Researcher: The target is the HicB-like antitoxin domain-containing protein from Enterocloster bolteae, and the binder is a 77-residue minibinder.

Target: MTFTYPAVFTPHKNDKGYHVTFPDLQCCEADGPDLEDAVEHAREAAYNWLYLEIEEKTFEFPPQTHMEDIRLEEGEFLKHIMVTVKLLPDND

Starting design: SARAIIERLMARYDGDPEFQERGRQILALIEAGEEELIREIRERIPLLYNYWRRNYGDDEAEKPEVRRLFLALLAAQ

The two are predicted to dock like this:
């Protein structure tokens, strides 16, 4: 199954690379020295977050916050990050 | 370092025998250092995390720090 969450990209003070946070995924953060790496690291971070949480018997996927409801500081921007998780019963 | 992270978690919950036993199993697998054990390590981390959530997860003061440690532990694998 594929899930999508908005991620906030905050430029580093040196204008090289980004720090990434997820409004809907508490404690999920990533960092990259350029945009491509930051996106990939954000995808990995979100995957690990969901992988860690999905084994809980009562786990519910967090609702996706609408991008229009996310407040951004100067220089920040949003990207949707897609994460694929395995939900089939034959998972070992 | 994955070893340092699991040791820190174990020290934090040194009064919980179940946490200690499960943490010790993960630590032993990490210390063995065999590539074929990485899958087993990654499978045990969520199980320990879920134990923690059920027993300690309502303490908002500790929840972010411990969650970050579990995420860091998983990322190290």

How does the binder sit?

Modeller: The structures and binding effects here are computed predictions, not experimental findings. The binder's third and fourth helices lie against a target helix and nearby loops. Binder Pro46, Tyr49 and Leu71 surround target Leu52, while binder Leu74 rests against target Asn48 and Tyr51. Around this largely hydrophobic centre, binder Arg42 hydrogen-bonds to target Asn48, and binder Arg53 and Arg67 form salt bridges with target Glu53.

Researcher: Binder Tyr49 lies against target Leu52 and Glu53, hydrogen-bonding to the latter. If the binder carried Y49L, would binding get stronger?

Modeller: No, it is predicted to weaken sharply, and no reliable binding pose emerges. Leucine remains hydrophobic but lacks the ring and hydroxyl, so it probably sacrifices both packing and the hydrogen bond.

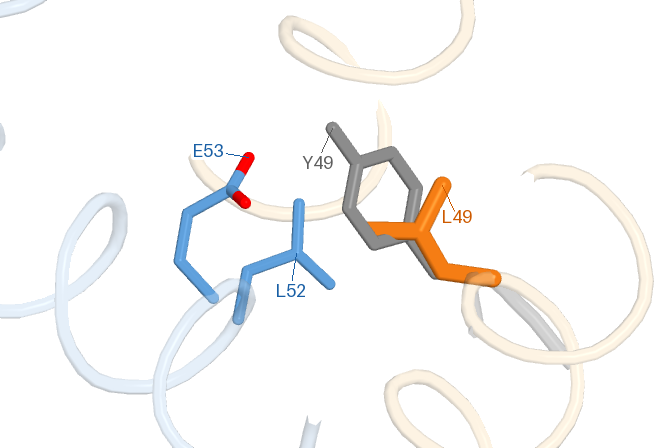
Y49L overlaid on the earlier pose, with the old side chain gray, the new one orange, and target Leu52 and Glu53 blue. In every panel, a dashed line is a polar contact in that particular model; the description keeps to bonds found in a majority of the models.

Researcher: Tell me whether Y49T, replacing that same tyrosine, affects binding.

Modeller: It seems to: predicted binding weakens greatly, and the pose is uncertain. Threonine has a hydroxyl, but is probably too short to reach target Glu53.

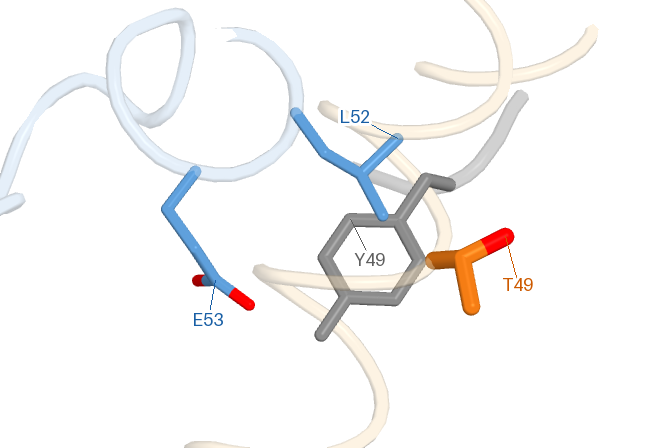
Y49T overlaid on the earlier pose, beside target Leu52 and Glu53.

Researcher: Give me a call on Y49V at that position: keep, cut, or indifferent?

Modeller: Cut; modelled binding is far worse, with no dependable placement. All three smaller residues lose, suggesting that tyrosine's reach and broad ring matter.

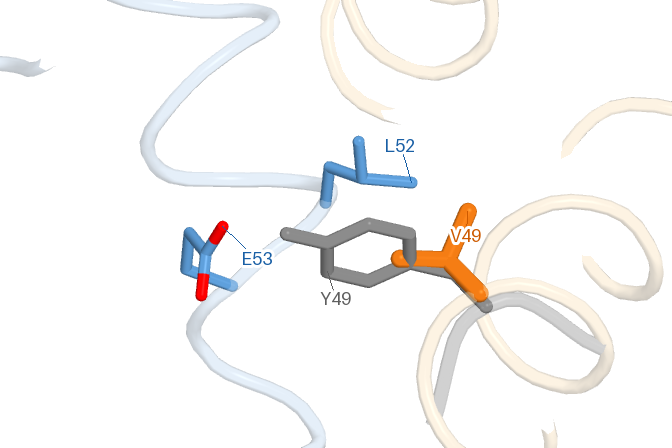
Y49V overlaid on the earlier pose, near target Leu52 and Glu53.

Researcher: Binder Pro46 contacts target Tyr51, Leu52 and Glu55, and binder Asn50 hydrogen-bonds to that glutamate's backbone. Binder Pro64 grazes target Gln26 and Cys27, and binder Arg68 meets that cysteine. How does P46Y, N50Y, P64W and R68W compare with the best design so far?

Modeller: The candidate is predicted to underperform badly, and its contacts are unresolved. Four large aromatics may crowd the interface, though none can be blamed individually.

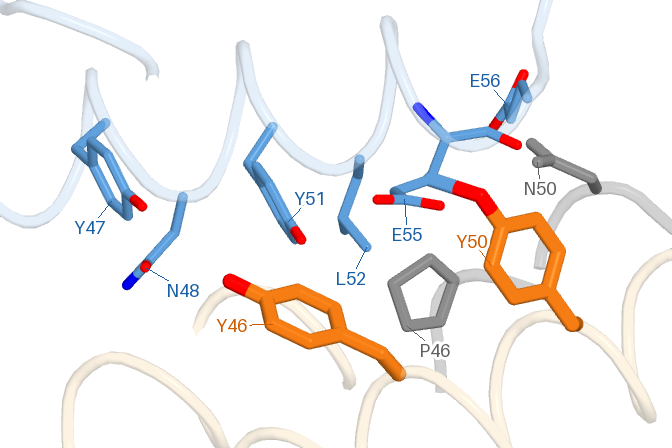
P46Y and N50Y with target residues including Tyr51, Leu52 and Glu55.

Researcher: Binder Leu71 nestles against target Cys27, Trp49 and Leu52. Binder Ile45 and Ala75 skim target Leu52 and Asn48 respectively, while binder Arg39 makes no lasting contact. I only have budget for improvements. Does R39M with I45L, L71V and A75W qualify?

Modeller: It doesn't; computed binding drops steeply, leaving no trustworthy pose. Valine might leave a gap, or tryptophan might obstruct the fit.

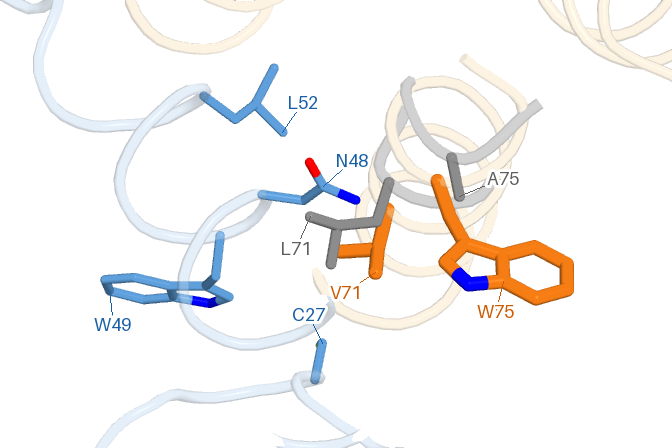
L71V and A75W overlaid on the earlier pose, with target Cys27, Asn48, Trp49 and Leu52.

Researcher: Binder Glu43 brushes target Tyr51, binder Asn50 holds target Glu55, and binder Arg53 and Arg67 pair with target Glu53. Would E43N, N50I, R53F and R67E together strengthen binding?

Modeller: No, it is expected to weaken greatly, with the placement uncertain. Removing both salt bridges and putting a negative charge near target Glu53 is a plausible cause.

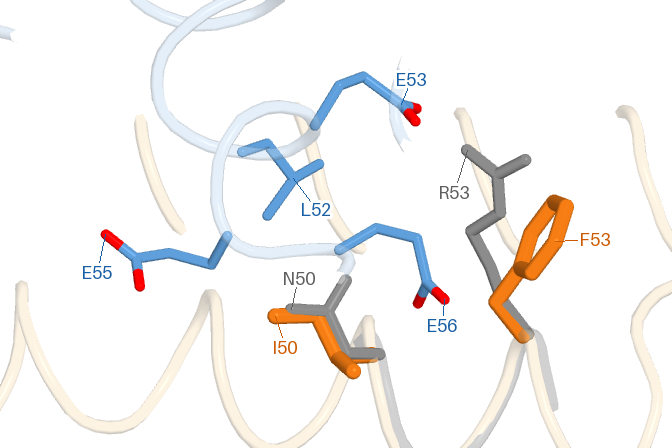
N50I and R53F overlaid on the earlier pose, with target Leu52, Glu53, Glu55 and Glu56.

Researcher: Do N50Y, L71Y, L74N and A75S affect binding? They replace the binder's link to target Glu55, both leucines lying along the target helix, and the alanine near target Asn48.

Modeller: They seem to: predicted binding is much weaker, without a clear pose. Making one leucine bulkier and the other polar could spoil the hydrophobic centre, but the effects aren't separable.

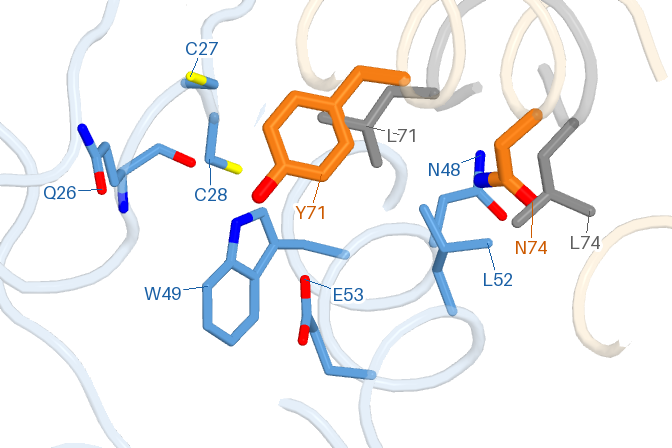
L71Y and L74N overlaid on the earlier pose, with target residues including Cys27, Asn48, Trp49 and Leu52.

Researcher: Binder Phe70 only grazes target Leu52, and binder Arg39 has no steady partner. Binder Asn50 and Arg53 engage target Glu55 and Glu53. What's your call on R39Q, N50T, R53M and F70W?

Modeller: Cut; modelled binding worsens greatly, and the candidate cannot be placed reliably. A lost salt bridge and tryptophan's added bulk may both contribute.

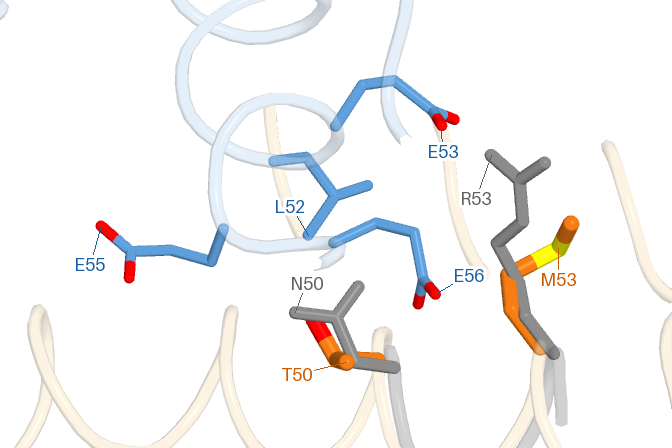
N50T and R53M overlaid on the earlier pose, with target Leu52, Glu53, Glu55 and Glu56.

Researcher: Evaluate L71I alone, where the binder's leucine meets target Cys27, Trp49 and Leu52.

Modeller: It is predicted to fall far below the best design so far, with no credible pose. Isoleucine is the same size but branches closer to the backbone, so shape appears to matter beyond hydrophobicity.

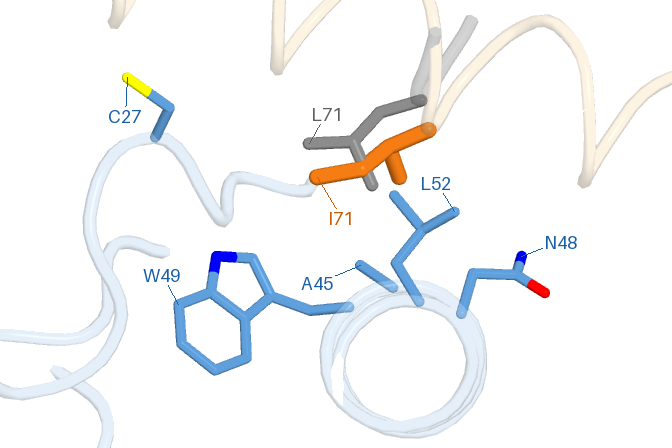
L71I with target Cys27, Ala45, Asn48, Trp49 and Leu52.

Researcher: Binder Leu74 leans on target Asn48 and Tyr51. What's your best estimate: does L74F strengthen, weaken or preserve binding?

Modeller: Weakens it greatly, by this prediction. The new contacts are uncertain, but a rigid ring may not fit where leucine does.

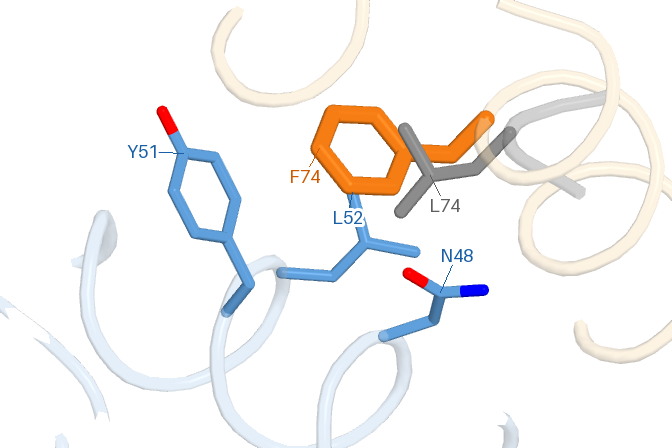
L74F with target Asn48, Tyr51 and Leu52.

Researcher: Binder Arg42, Tyr49 and Arg67 hydrogen-bond to target Asn48, Glu53 and Gln26 respectively, and binder Glu43 skims target Tyr51. Does R42Y with E43V, Y49F and R67Q earn a place in my budget?

Modeller: It doesn't; predicted binding falls heavily, and no convincing pose remains. Losing the tyrosine hydroxyl and two arginines probably strips away polar anchors, although this doesn't isolate the hydroxyl's value.

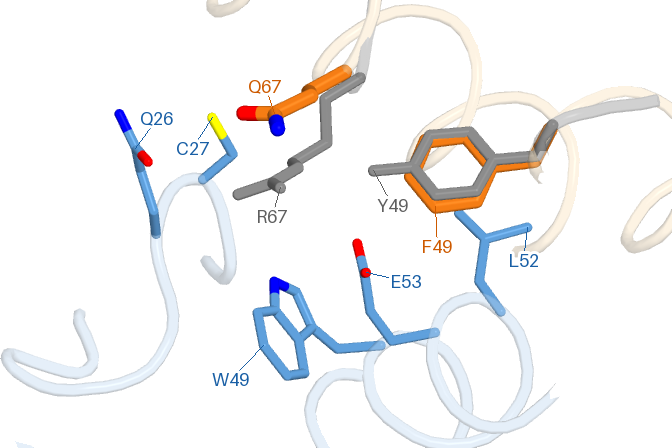
R67Q and Y49F overlaid on the earlier pose, with target Gln26, Cys27, Trp49, Leu52 and Glu53.

Researcher: Binder Asn50 touches target Glu55 and hydrogen-bonds to its backbone. With N50H, would binding get stronger?

Modeller: Yes, it is predicted to get stronger. Binder His50 hydrogen-bonds to the backbone of target Leu52 instead and lies against target Glu53 and Glu55. Binder Phe70 also settles onto target Leu52. Histidine probably helps by offering a flat packing surface while still forming a hydrogen bond. This becomes the best design so far, and N50H carries forward.

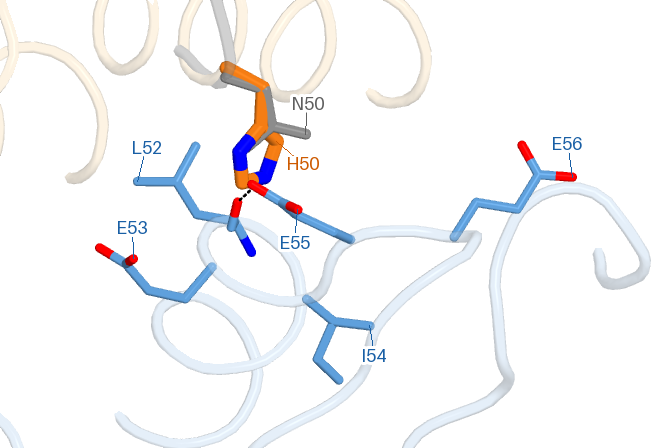
N50H with target Leu52, Glu53, Ile54, Glu55 and Glu56.

Researcher: In that design, binder Arg12 and Leu47 have no steady target contact, binder Pro64 brushes target Cys27, and binder Phe70 rests on target Leu52. Do R12I, L47S, P64I and F70A affect binding?

Modeller: They seem to: modelled binding improves. Binder Ile64 now covers target Gln26 and Cys27, and binder Ala70 still meets target Leu52. Binder Ser47 grazes target Glu55, while binder Ile12 has no lasting contact. Binder His50, Arg67 and Leu71 gain contacts with target Glu56, Trp49 and Asn48 respectively. Better loop coverage and less bulk at position 70 may allow closer seating, but no single substitution can take the credit. All four join the best design so far.

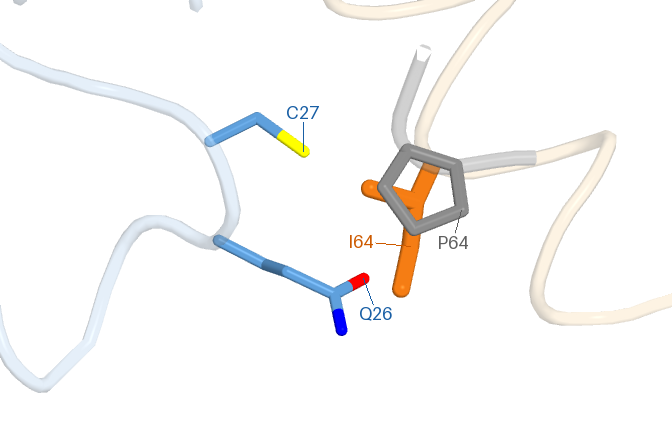
P64I with target Gln26 and Cys27.

Researcher: Binder Arg42 and Leu74 both engage target Asn48 and Tyr51. Binder Glu60 skims target Gln26, and binder Arg67 bridges target Gln26 and Glu53. Keep, cut, or indifferent on R42L, E60I, R67T and L74H?

Modeller: Cut; computed binding is far worse, with the pose unresolved. Shorter residues probably cannot replace the arginines' polar contacts, and histidine may suit the leucine's site poorly.

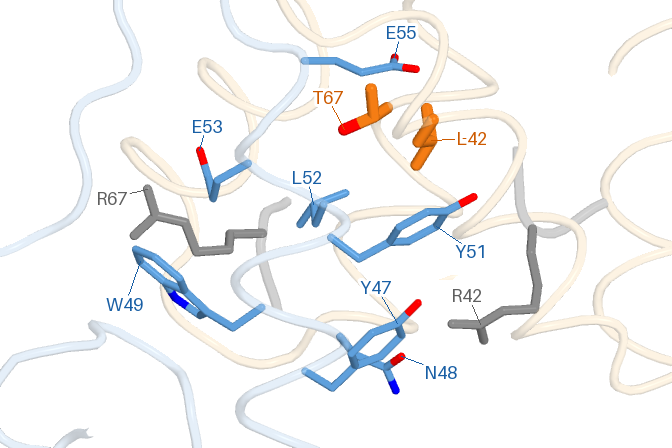
R67T and R42L overlaid on the earlier pose, with target residues including Asn48, Trp49, Tyr51 and Glu53.

Researcher: Binder Pro46 now sits against target Tyr51 and Leu52. How does P46A compare with the best design so far?

Modeller: It is predicted to underperform, though less severely than the earlier losses. Alanine only brushes those two residues. The backbone hydrogen bond between binder Arg42 and target Tyr51 disappears, and binder His50 and Arg67 lose their packing against target Glu53 and Trp49 respectively. Proline's ring seems to help seat the wider interface, so it stays.

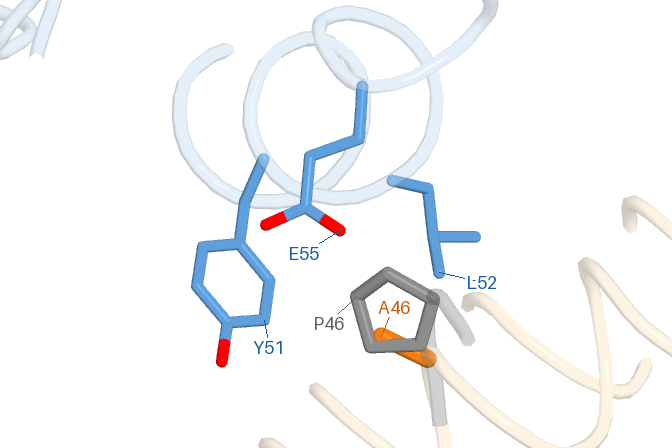
P46A with target Tyr51, Leu52 and Glu55.

Researcher: Binder Leu71 now contacts target Cys27, Asn48, Trp49 and Leu52. Would you estimate that L71S strengthens, weakens or preserves binding?

Modeller: Weakens it sharply, according to the prediction, with no reliable placement. Small, polar serine would probably leave this hydrophobic site unfilled.

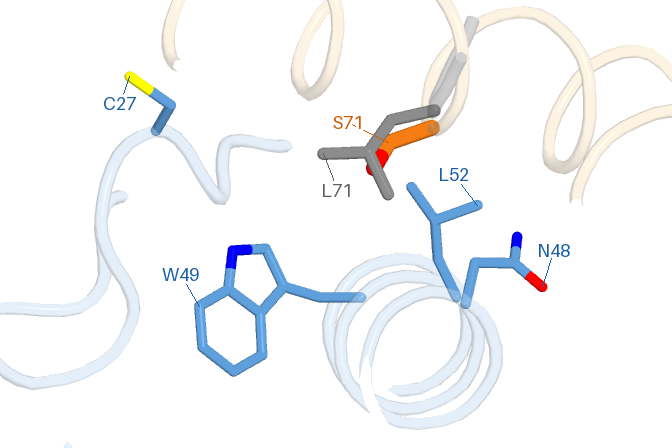
L71S with target Cys27, Asn48, Trp49 and Leu52.

Researcher: Binder Arg42 bonds to target Asn48, while binder Tyr49, Leu71 and Leu74 enclose target Leu52. Does R42M with Y49M, L71M and L74R qualify as an improvement?

Modeller: It doesn't; expected binding drops greatly, and the arrangement is unclear. Flexible methionines may not reproduce the original shapes and hydrogen bonds, while arginine brings charge to a largely nonpolar patch.

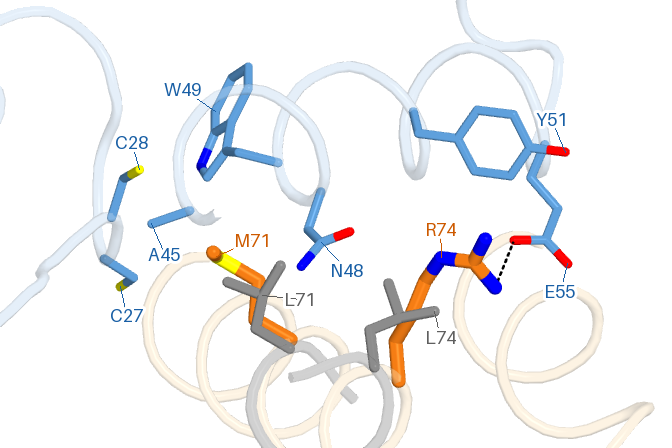
L71M and L74R with target residues including Cys27, Asn48, Trp49 and Tyr51.

Researcher: Binder Tyr49 and Arg67 hold target Glu53, binder Ile64 covers target Gln26 and Cys27, and binder Glu60 grazes that glutamine. Would Y49G, E60L, I64V and R67E strengthen binding?

Modeller: No, it is predicted to weaken drastically, without a dependable pose. Target Glu53 would lose two partners and face a like charge, which probably contributes.

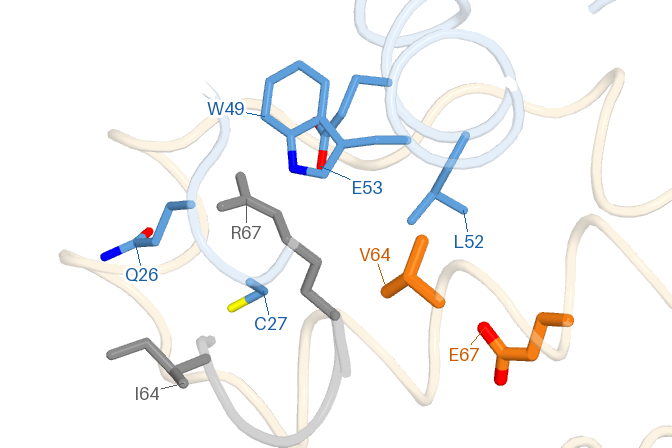
R67E and I64V overlaid on the earlier pose, with target Gln26, Cys27, Trp49, Leu52 and Glu53.

Researcher: Which design is best overall?

Modeller: The one carrying N50H with R12I, L47S, P64I and F70A. It is predicted to bind far better than the start, with a confidently modelled interface.

Final design: SARAIIERLMAIYDGDPEFQERGRQILALIEAGEEELIREIRERIPSLYHYWRRNYGDDEAEKIEVRRLALALLAAQ

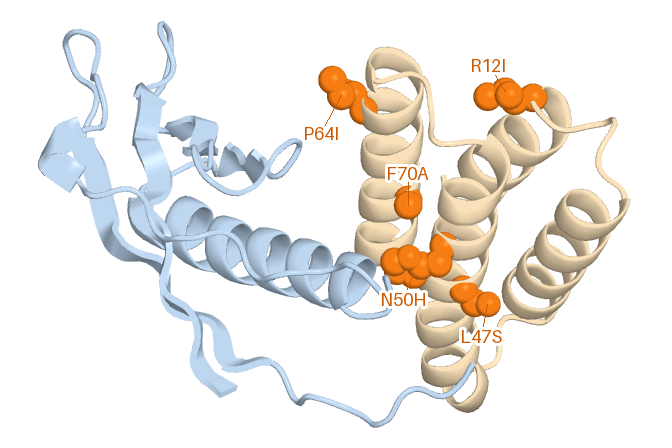
The final complex, with the target pale blue, the binder pale orange, and side chains that differ from the start as orange spheres.

Researcher: What does this target want from a binder?

Modeller: The predictions favor a closely fitted hydrophobic centre around target Leu52. On the binder, that means proline at 46, tyrosine at 49, and leucines at 71 and 74, where even L71I or L74F is costly.

Around that centre, they favor long, positively charged side chains: binder Arg53 and Arg67 pair with target Glu53, binder Arg53 also reaches target Glu56, and binder Arg42 hydrogen-bonds to target Asn48. These arginines change only alongside other residues, so their individual importance is inferred.

Histidine at binder position 50 is the one improvement isolated by a single substitution. Isoleucine at 64 and alanine at 70 are favored as part of a group. The predictions argue against shrinking binder Pro46 or Tyr49, reshaping the two leucines or making them polar, adding several bulky aromatics at once, and placing negative charge opposite target Glu53.